Scientist: Here are the two chains, each numbered sequentially from its first residue.
Target, putative regulatory protein ENT26_16975 from Chloroflexota (possibly one domain of it): MNVALVHVGFGNVVALNRLLAIVAPESAPVRRLMRHAAERELTIDATCGHKTKAVLVLDTGAIVLSALSPETIANRVRNPRDARAEREPRSETEDL
Binder, the starting nanobody: QVQLVESGGGLVQAGGTLKLSCAASGSTSGIDVMAWYRQAPGKQRELVASILLGKYTKYADSVKGRFTISKDNAENTLYLRMNSLKPEDTAVYYCKAIQYTPPEVTNYWGQGTQVTVSS

Modelled complex:
């Protein structure tokens, strides 16, 4: 089986086939979802203490918190290969 | 408890269109994620498309641009509009829902609906 991985910051990865959504944490419905997941210990914090910029929803209902923006993560989903750094001349500066 | 019932499958010629429906019934509050999966004979079940909060969508690369997922929140019904169908889209299509209710997160699956695309 070939499982693609997407990097979500600070050396953390998520299997692409388990990823159902990538959203910003700004809206009230998304914040409510974050609270519900935290109450059930279904939250994987990959921010390393930095501000959460994206919430990734997995196929189990668990969520991953990332300090990378949804756009940055979505671009990595489209270009998962190791040599992508040279192919993204305009990318957001992220504190990893 | 939630029940999911798929409909709209059938036999269609390549290039054709189908619209699948998945009606959710029962205690449907807290269904924040819904998705379509498919399984062709001899293959593993794979994600086709997902929708979070009726709004945020994700598609498998193989269907992007041809399929559209949407949800009618008032009727708790998930849809998949499938355009430009190919023989490779032949599979049983399954509806999935994830319900977030204190103290649980519960996953539900439908029984599936067959889609067959002839060349």
């Amino acid at each position: 089986m070939n499982v693609a991985l997407v990097h979500v910051g600070f050396g953390n990865v998520v299997a692409l086939n388990r990823l159902l959504a990538i959203v910003a944490p700004e809206s009230a419905p998304v914040r409510r979802l974050m609270r519900h997941a935290a109450e059930r210990e279904l939250t994987i914090d990959a921010t390393c203490g930095h501000k959460t910029k994206a919430v990734l929803v997995l196929d189990t209902g668990a969520i991953v918190l990332s300090a990378l923006s949804p756009e940055t993560i979505a671009n990595r989903v489209r270009n998962p290969r190791d040599a992508r750094a040279e192919r993204e001349p305009r990318s957001e500066t992220e504190d990893l | 408890q939630v029940q999911l019932v798929e409909s709209g499958g059938g036999l269609v010629q390549a290039g054709g269109t189908l619209k699948l429906s998945c009606a959710a019934s029962g205690s449907t509050s807290g269904i924040d994620v819904m998705a379509w999966y498919r399984q062709a004979p001899g293959k593993q079940r794979e994600l086709v498309a997902s929708i979070l909060l009726g709004k945020y969508t994700k598609y498998a690369d193989s269907v992007k641009g041809r399929f559209t997922i949407s949800k009618d929140n008032a009727e708790n019904t998930l849809y998949l509009r499938m355009n430009s169908l190919k023989p490779e889209d032949t599979a049983v299509y399954y509806c999935k829902a994830i319900q977030y209710t204190p103290p649980e997160v519960t996953n539900y699956w439908g029984q599936g609906t067959q889609v067959t695309v002839s060349s």
Where does the nanobody sit?

Colleague: On a largely greasy face of the target. The binder's CDR2 lies along target strand residues Leu20 to Val23 and reaches helix residues Pro29 and Val30. Its CDR3 covers target Leu33, Arg40 and Leu42, plus the stretch from Asp59 to Gly61. Keep in mind that the structures and the binding effects alike are computed; plausible as they may be, nothing here has been measured.

Scientist: Take the starting design as the baseline. The first variant is S50W, in CDR2. Binder Ser50 hydrogen-bonds to the backbone of target Leu20 and packs against that residue. What does tryptophan do?

Colleague: It is predicted to destabilize the complex strongly, so the baseline stays. The model no longer settles on a clear placement for the nanobody. Probably the large ring is too bulky for a spot that holds a small serine.

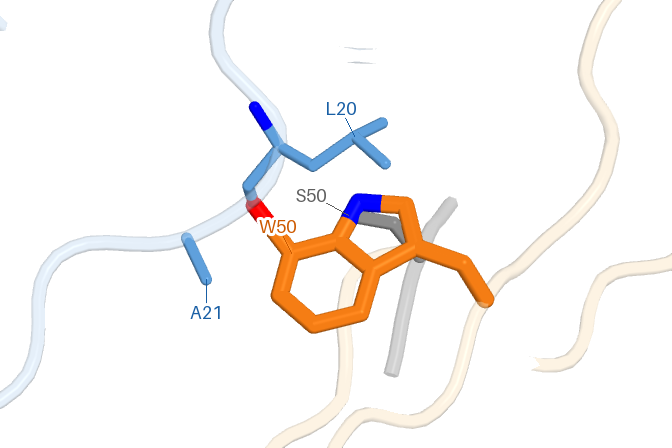
S50W in close-up, with the old side chain in gray, the new one in orange, and target Leu20 and Ala21 in blue. Here and below, any dashes link polar atoms that lie close in one sampled model; some don't hold up in repeat predictions, and the text doesn't count them.

Scientist: Next is K58L, at the end of CDR2. Binder Lys58 hydrogen-bonds to the backbone of target Leu19 and packs on target Leu19 and Leu20. Is leucine a fair trade?

Colleague: Computed binding goes up, and K58L joins the baseline. Leu58 gives up the hydrogen bond but still packs on both target leucines. A greasy side chain likely suits these greasy neighbors better than a charged one.

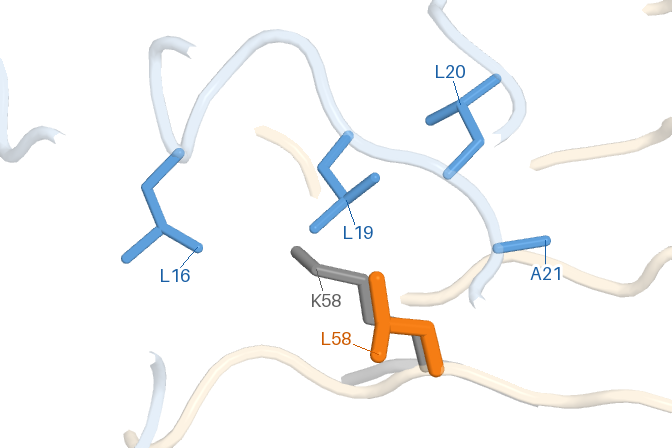
K58L in close-up, beside target Leu16, Leu19, Leu20 and Ala21.

Scientist: Same position, now L58Y. Leu58 rests on target Leu19 and Leu20. Does an aromatic ring cover them too?

Colleague: This mutation is predicted to impair binding by a wide margin, and leucine stays. Tyr58 only grazes target Leu16, Leu19 and Leu20. The larger, partly polar side chain seems unable to nestle in as leucine does.

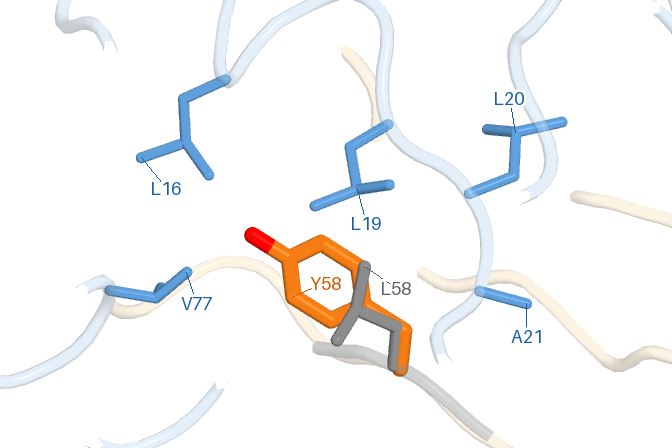
L58Y in close-up, beside target Leu16, Leu19, Leu20, Ala21 and Val77.

Scientist: Then V33A, in CDR1. Binder Val33 packs on target Leu20. What if it shrinks to alanine?

Colleague: The change is expected to hurt, though not drastically, and it isn't kept. Ala33 makes only slight contact with target Leu20, so the likely cost is lost greasy surface.

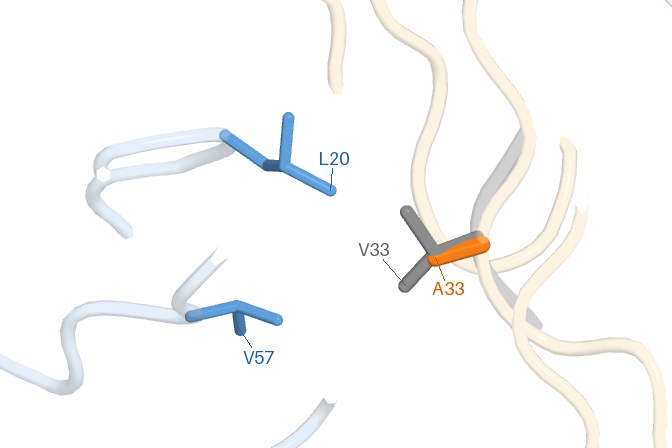
V33A in close-up, beside target Leu20 and Val57.

Scientist: Over to CDR3, with Y100M. Binder Tyr100 packs on target Leu33 and Gly61, and its side chain hydrogen-bonds to the backbone of Gly61. Can methionine stand in?

Colleague: It is predicted to destabilize the complex severely; the baseline is unchanged. No clear binding arrangement emerges. Methionine is greasy enough for Leu33 but poorly equipped to replace tyrosine's hydrogen bond, which may be what matters.

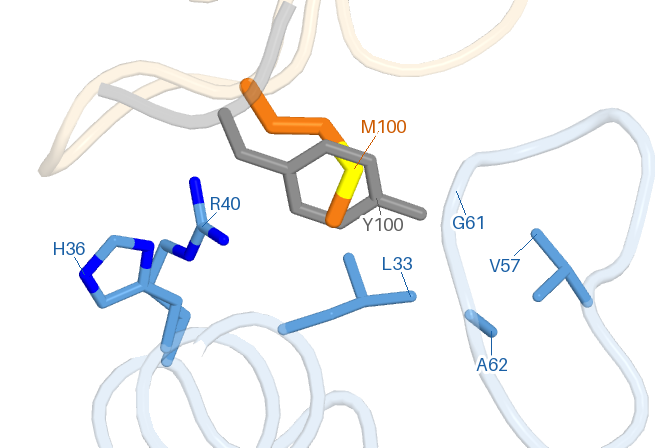
Y100M in close-up, beside target Leu33, His36, Arg40, Val57, Gly61 and Ala62.

Scientist: L52V is a small trim in CDR2. In the baseline, binder Leu52 packs on target Ala21, Val23, Leu33 and Val57. Does one carbon matter?

Colleague: Computed binding goes down, so Leu52 stays. Val52 keeps target Ala21 and Val57 but loses Val23 and Leu33, perhaps because it is shorter. Elsewhere, binder Asn107 loses its hydrogen bond to the backbone of target Thr60, while the backbone of binder Thr101 gains one to target Arg40.

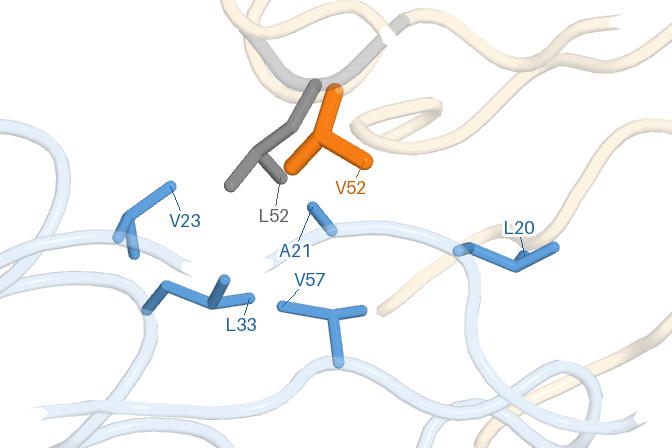
L52V in close-up, beside target Leu20, Ala21, Val23, Leu33 and Val57.

Scientist: Back to position 58 with L58S. The leucine there still packs on target Leu19 and Leu20. How does a small polar residue fare?

Colleague: Badly: it is predicted to impair binding by a large amount, and leucine remains. The computed complex loses its definite placement. Serine offers little greasy surface to the target's leucines, which probably explains it.

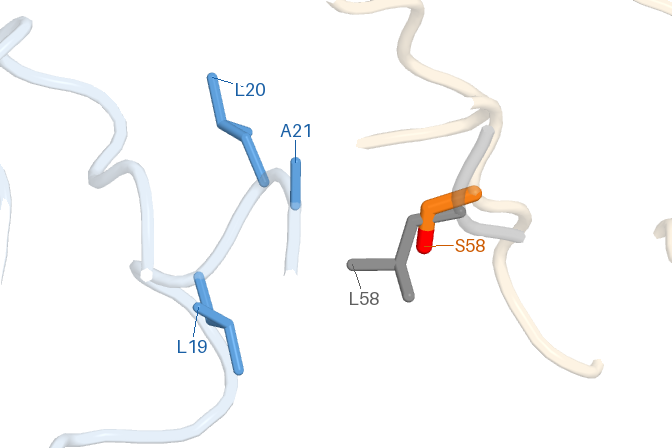
L58S in close-up, beside target Leu19, Leu20 and Ala21.

Scientist: Y100R puts a positive charge where binder Tyr100 packs on target Leu33 and Gly61 and hydrogen-bonds to the Gly61 backbone. What follows?

Colleague: Very little; computed binding is about level, and the baseline keeps its tyrosine. Arg100 loses target Leu33 but still packs on Gly61 and hydrogen-bonds to its backbone. Keeping that bond may be why arginine is tolerated where methionine isn't.

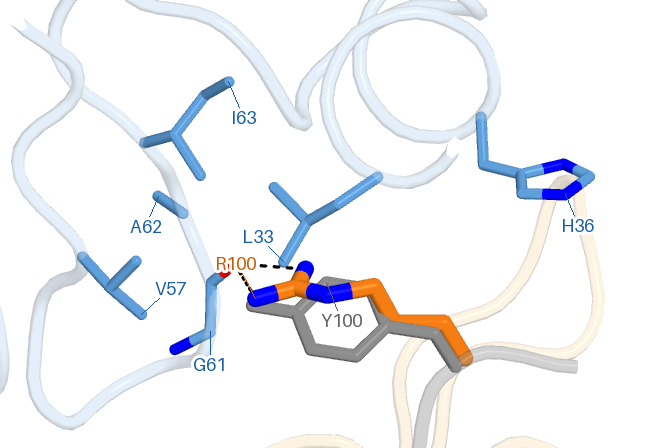
Y100R in close-up, beside target Leu33, His36, Val57, Gly61, Ala62 and Ile63.

Scientist: Now a double mutation in CDR2, L52A+L53N. Binder Leu52 packs on target Ala21, Val23, Leu33 and Val57, while binder Leu53 packs on target Pro29 and Val30.

Colleague: Together they are predicted to destabilize the complex strongly, and neither is carried forward. Ala52 only brushes target Ala21 and Val23; Asn53 does no more with Ser27, Pro29 and Val30. Binder Tyr37 and Ile98 pick up target Leu20, but Ile98 leaves Asp59. Lost greasy packing is the likely cause, though the pair can't be split into shares.

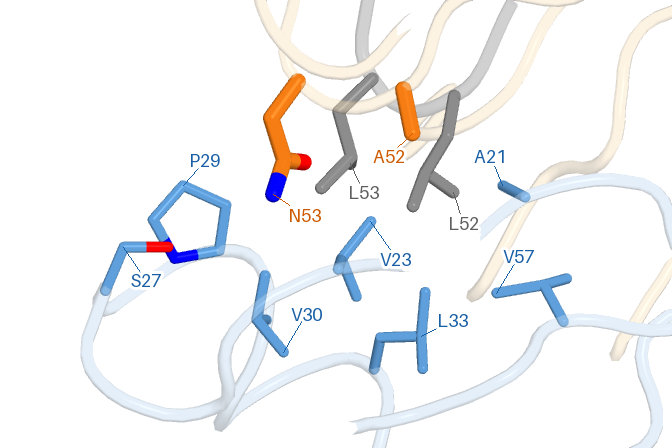
L52A+L53N in close-up, beside target Ala21, Val23, Ser27, Pro29, Val30, Leu33 and Val57.

Scientist: Another pair, D32E+Y100D. Binder Asp32, in CDR1, packs on target Leu33. Binder Tyr100 has its usual contacts with target Leu33 and Gly61. Do two acids suit the arginines nearby?

Colleague: They form salt bridges, yet the variant is expected to hurt binding badly, so the baseline holds. Glu32 pairs with target Arg32 and Asp100 with target Arg40. Against that, the tyrosine's contacts go, as do binder Leu53's packing on target Val30 and Asn107's hydrogen bond to Thr60. The new charge pairs apparently don't repay those losses.

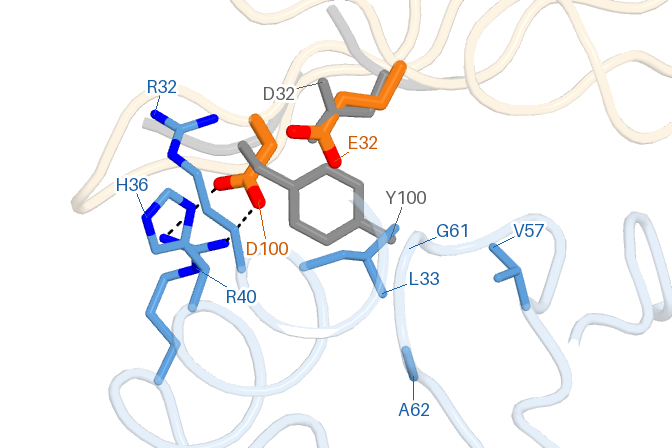
D32E+Y100D in close-up, beside target Arg32, Leu33, His36, Arg40, Val57, Gly61 and Ala62.

Scientist: Next, L53F+E104D. Binder Leu53 packs on target Pro29 and Val30; binder Glu104, in CDR3, only skims target Arg40.

Colleague: The pair is predicted to improve binding, and both mutations enter the baseline. Phe53 keeps target Pro29 and Val30 and adds Leu33, while Asp104 still only skims Arg40. Binder Leu58 also gains target Ala21. The wider aromatic surface is a plausible source of the gain, but nothing here separates the two mutations.

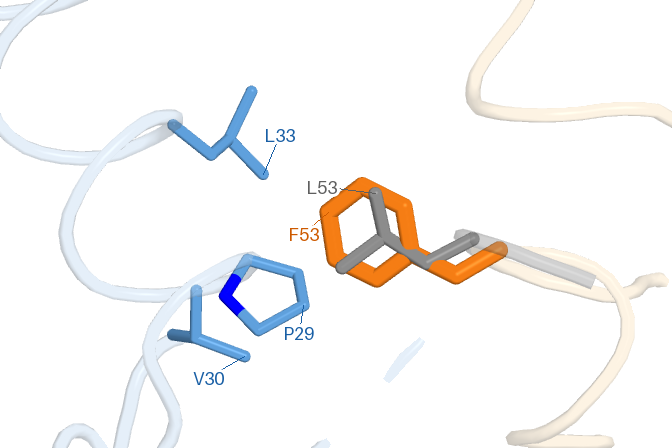
L53F in close-up, beside target Pro29, Val30 and Leu33.

Scientist: P103E, in CDR3. The backbone of binder Pro103 hydrogen-bonds to target Arg40. What does a glutamate change?

Colleague: It is predicted to stabilize the complex by a large margin, and it becomes part of the baseline. The backbone hydrogen bond to Arg40 persists. The new contacts lie elsewhere: binder Asp32 forms a salt bridge with target Arg32 and packs on Leu33, and binder Val105 adds Gly61. A negative charge near target arginines may help, but the contacts don't fully explain so large an effect.

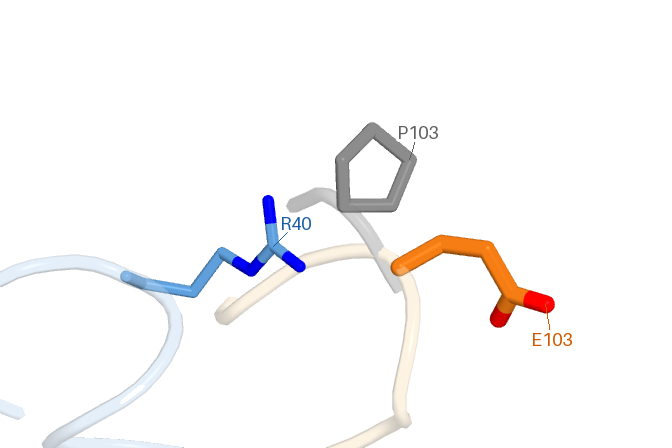
P103E in close-up, beside target Arg40.

Scientist: S50E returns to binder Ser50, which hydrogen-bonds to the backbone of target Leu20 and packs on it. Would an acid do well here too?

Colleague: No, computed binding goes down sharply, and serine stays. The model finds no dependable placement. A larger, charged side chain is probably a poor match for the greasy surface around Leu20.

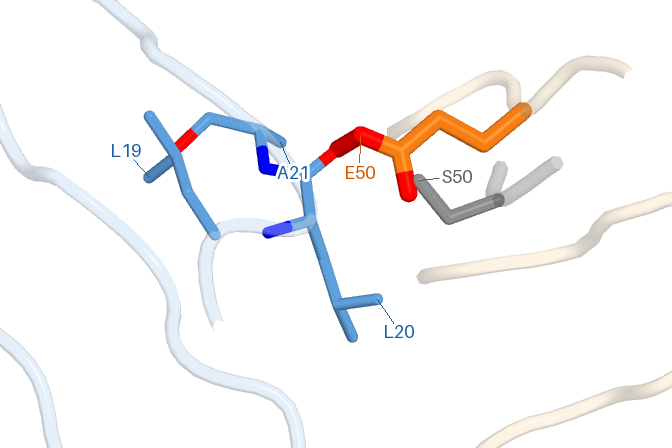
S50E in close-up, beside target Leu19, Leu20 and Ala21.

Scientist: V105L+N107G, both in CDR3. Binder Val105 packs on target Arg40, Leu42 and Gly61; binder Asn107 hydrogen-bonds to the backbone of Thr60.

Colleague: The combination is predicted to impair binding heavily, leaving the baseline as it was. Leu105 keeps target Leu42 and Gly61 but drops Arg40, and Gly107 has no lasting contact. Binder Asp32 lets go of target Leu33, and binder Tyr100 and Pro102 let go of His36. Leu58 reaching target Ile22 and a Thr101 backbone hydrogen bond to Arg40 don't make up for it. Glycine has no side chain to replace asparagine's bond, but the blame can't be divided.

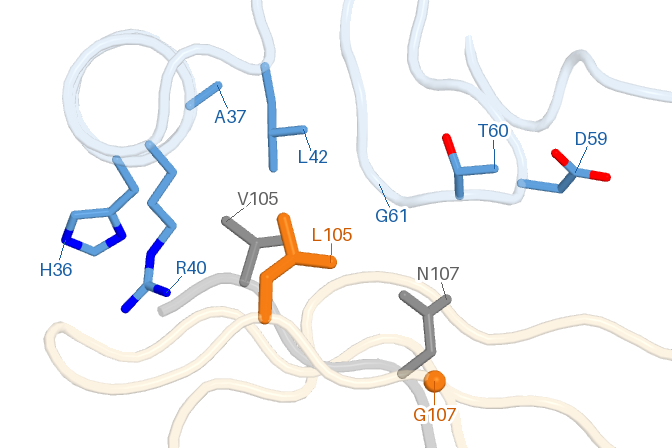
V105L+N107G in close-up, beside target His36, Ala37, Arg40, Leu42, Asp59, Thr60 and Gly61.

Scientist: P102D places an acid where binder Pro102 packs on target His36. Does it find a partner?

Colleague: It does, but computed binding barely moves, and proline stays in the baseline. Asp102 forms a salt bridge with target Arg35, keeps His36, and its backbone hydrogen-bonds to Arg40. The backbone of binder Thr101 also bonds to His36. However, Asp102 sits close to target Glu39, and repulsion between like charges may cancel the gains.

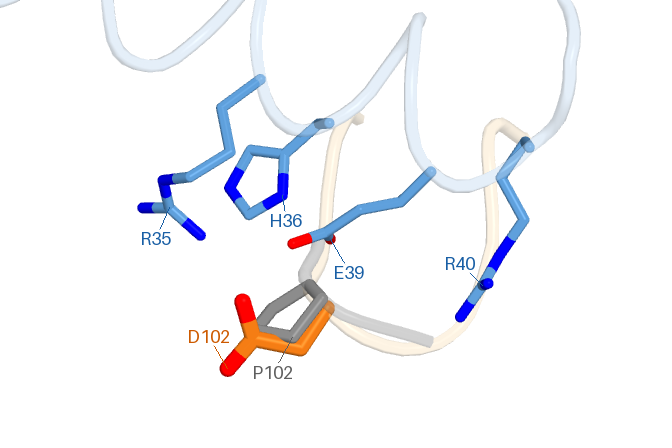
P102D in close-up, beside target Arg35, His36, Glu39 and Arg40.

Scientist: L52F+D104P. Binder Leu52 now packs on target Ala21 and Val23, and binder Asp104 skims Arg40. Does a second phenylalanine help?

Colleague: The pair is predicted to destabilize the complex strongly, so neither is kept. Phe52 actually touches more: target Ala21, Val23, Val30, Leu33 and Val57. Binder Glu103 gains a salt bridge with Arg40, and Thr101 gains His36. Yet Asp32 and Phe53 both lose target Leu33, Leu58 loses Ala21, and Pro104 has no steady contact. Perhaps the bulkier ring crowds its neighbors, but the two mutations aren't separated.

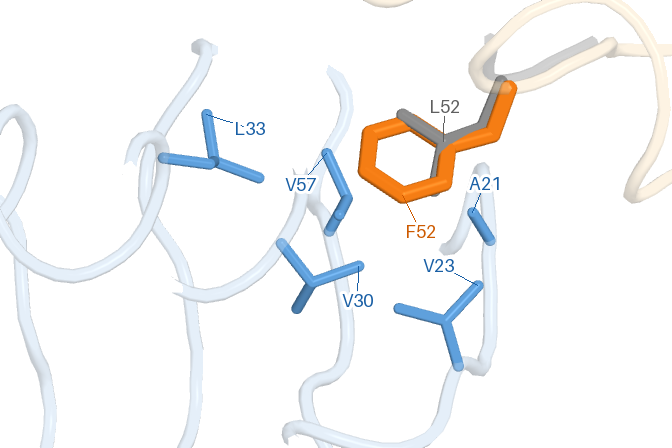
L52F in close-up, beside target Ala21, Val23, Val30, Leu33 and Val57.

Scientist: V105Y, alone this time. Binder Val105 packs on target Arg40, Leu42 and Gly61.

Colleague: It is expected to hurt binding greatly, and valine remains. Tyr105 packs on target Leu42, Thr60 and Gly61 but not Arg40, while binder Asp32 loses Leu33 and Pro102 loses His36. The ring is likely too large to fit without disturbing the contacts around it.

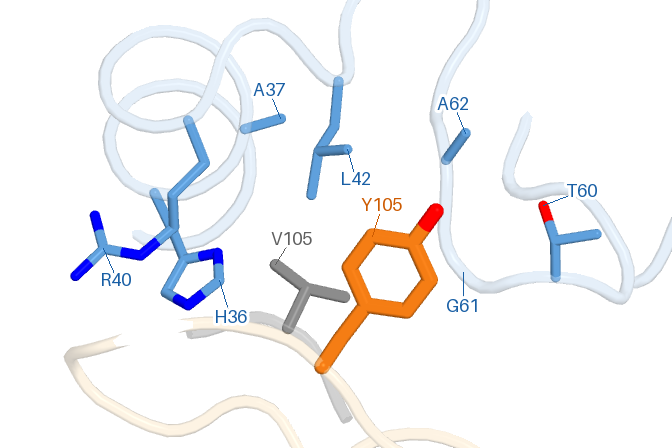
V105Y in close-up, beside target His36, Ala37, Arg40, Leu42, Thr60, Gly61 and Ala62.

Scientist: K96T+E103D. Binder Lys96 hydrogen-bonds to the backbone of target Asp59, and the backbone of Glu103 does so to Arg40.

Colleague: Computed binding goes down, by less than in the worst cases, and the baseline stands. Thr96 has no steady contact, while Asp103 keeps the backbone bond. Binder Asn107 switches its hydrogen bond from target Thr60 to Asp59. The shorter threonine probably can't reach as lysine does, though the shorter acid may also contribute.

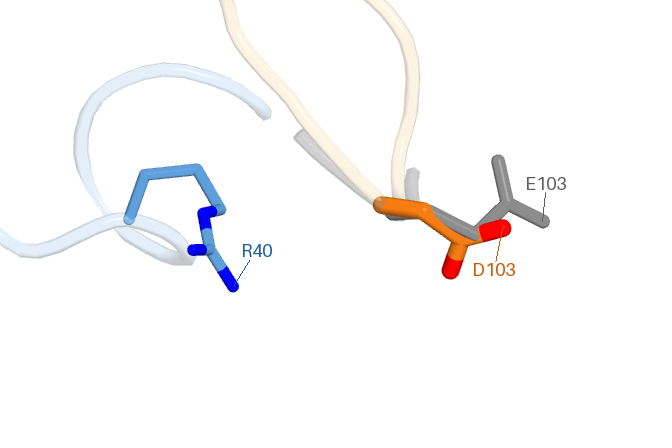
E103D in close-up, beside target Arg40.

Scientist: And S50A? Binder Ser50 still bonds to the backbone of target Leu20 and packs on it.

Colleague: It is predicted to impair binding, though less than the bulky replacements, and serine stays. Ala50 still packs on Leu20 but can't make the hydrogen bond, the likeliest cost. Binder Leu58 also loses target Ala21.

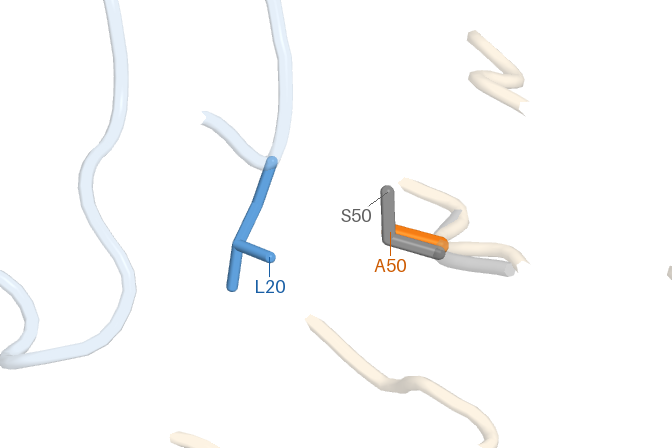
S50A in close-up, beside target Leu20.

Scientist: So which design comes out best?

Colleague: The baseline as it now stands: the starting nanobody with K58L+L53F+E104D+P103E. It is predicted to bind far better than the start, with a confidently modelled interface.
Best design: QVQLVESGGGLVQAGGTLKLSCAASGSTSGIDVMAWYRQAPGKQRELVASILFGKYTLYADSVKGRFTISKDNAENTLYLRMNSLKPEDTAVYYCKAIQYTPEDVTNYWGQGTQVTVSS

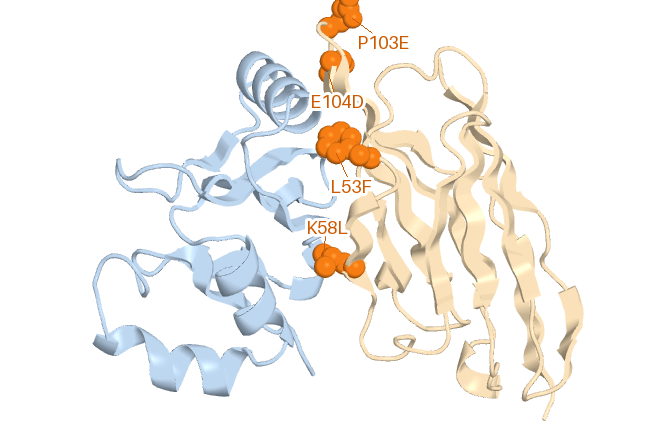
The whole final complex, with the target in pale blue, the binder in pale orange, and the side chains that differ from the start as orange spheres.

Scientist: What, then, does this target want from a binder?

Colleague: In CDR1 and CDR2, the predictions favor greasy side chains of the right size. Position 58 wants leucine; lysine is weaker, and tyrosine and serine are much worse. Position 33 favors valine over alanine, and position 52 favors leucine over valine. Alanine and phenylalanine at 52 also fare badly, but only in pairs. Phenylalanine at 53 looks promising over target Pro29, Val30 and Leu33, though it arrives together with E104D. Position 50 is the exception: it wants a small residue that can hydrogen-bond to Leu20, so keep serine and avoid bulk or charge.

Scientist: And CDR3?

Colleague: Position 100 needs a side chain that hydrogen-bonds to the Gly61 backbone: tyrosine or arginine, not methionine. Aspartate fails there too, but alongside D32E. Position 105 favors compact valine; tyrosine is much worse, and leucine is too when paired with N107G. Lysine at 96 and asparagine at 107 appear worth keeping for their hydrogen bonds, though each is tested only in a pair. Glutamate at 103 brings the largest predicted gain, near the target's arginines, but acids aren't a general recipe: at 102 aspartate gains nothing, and at 50 glutamate is harmful. Above all, the predictions favor a snug fit over simply adding contacts, since several variants gain new ones and still look worse.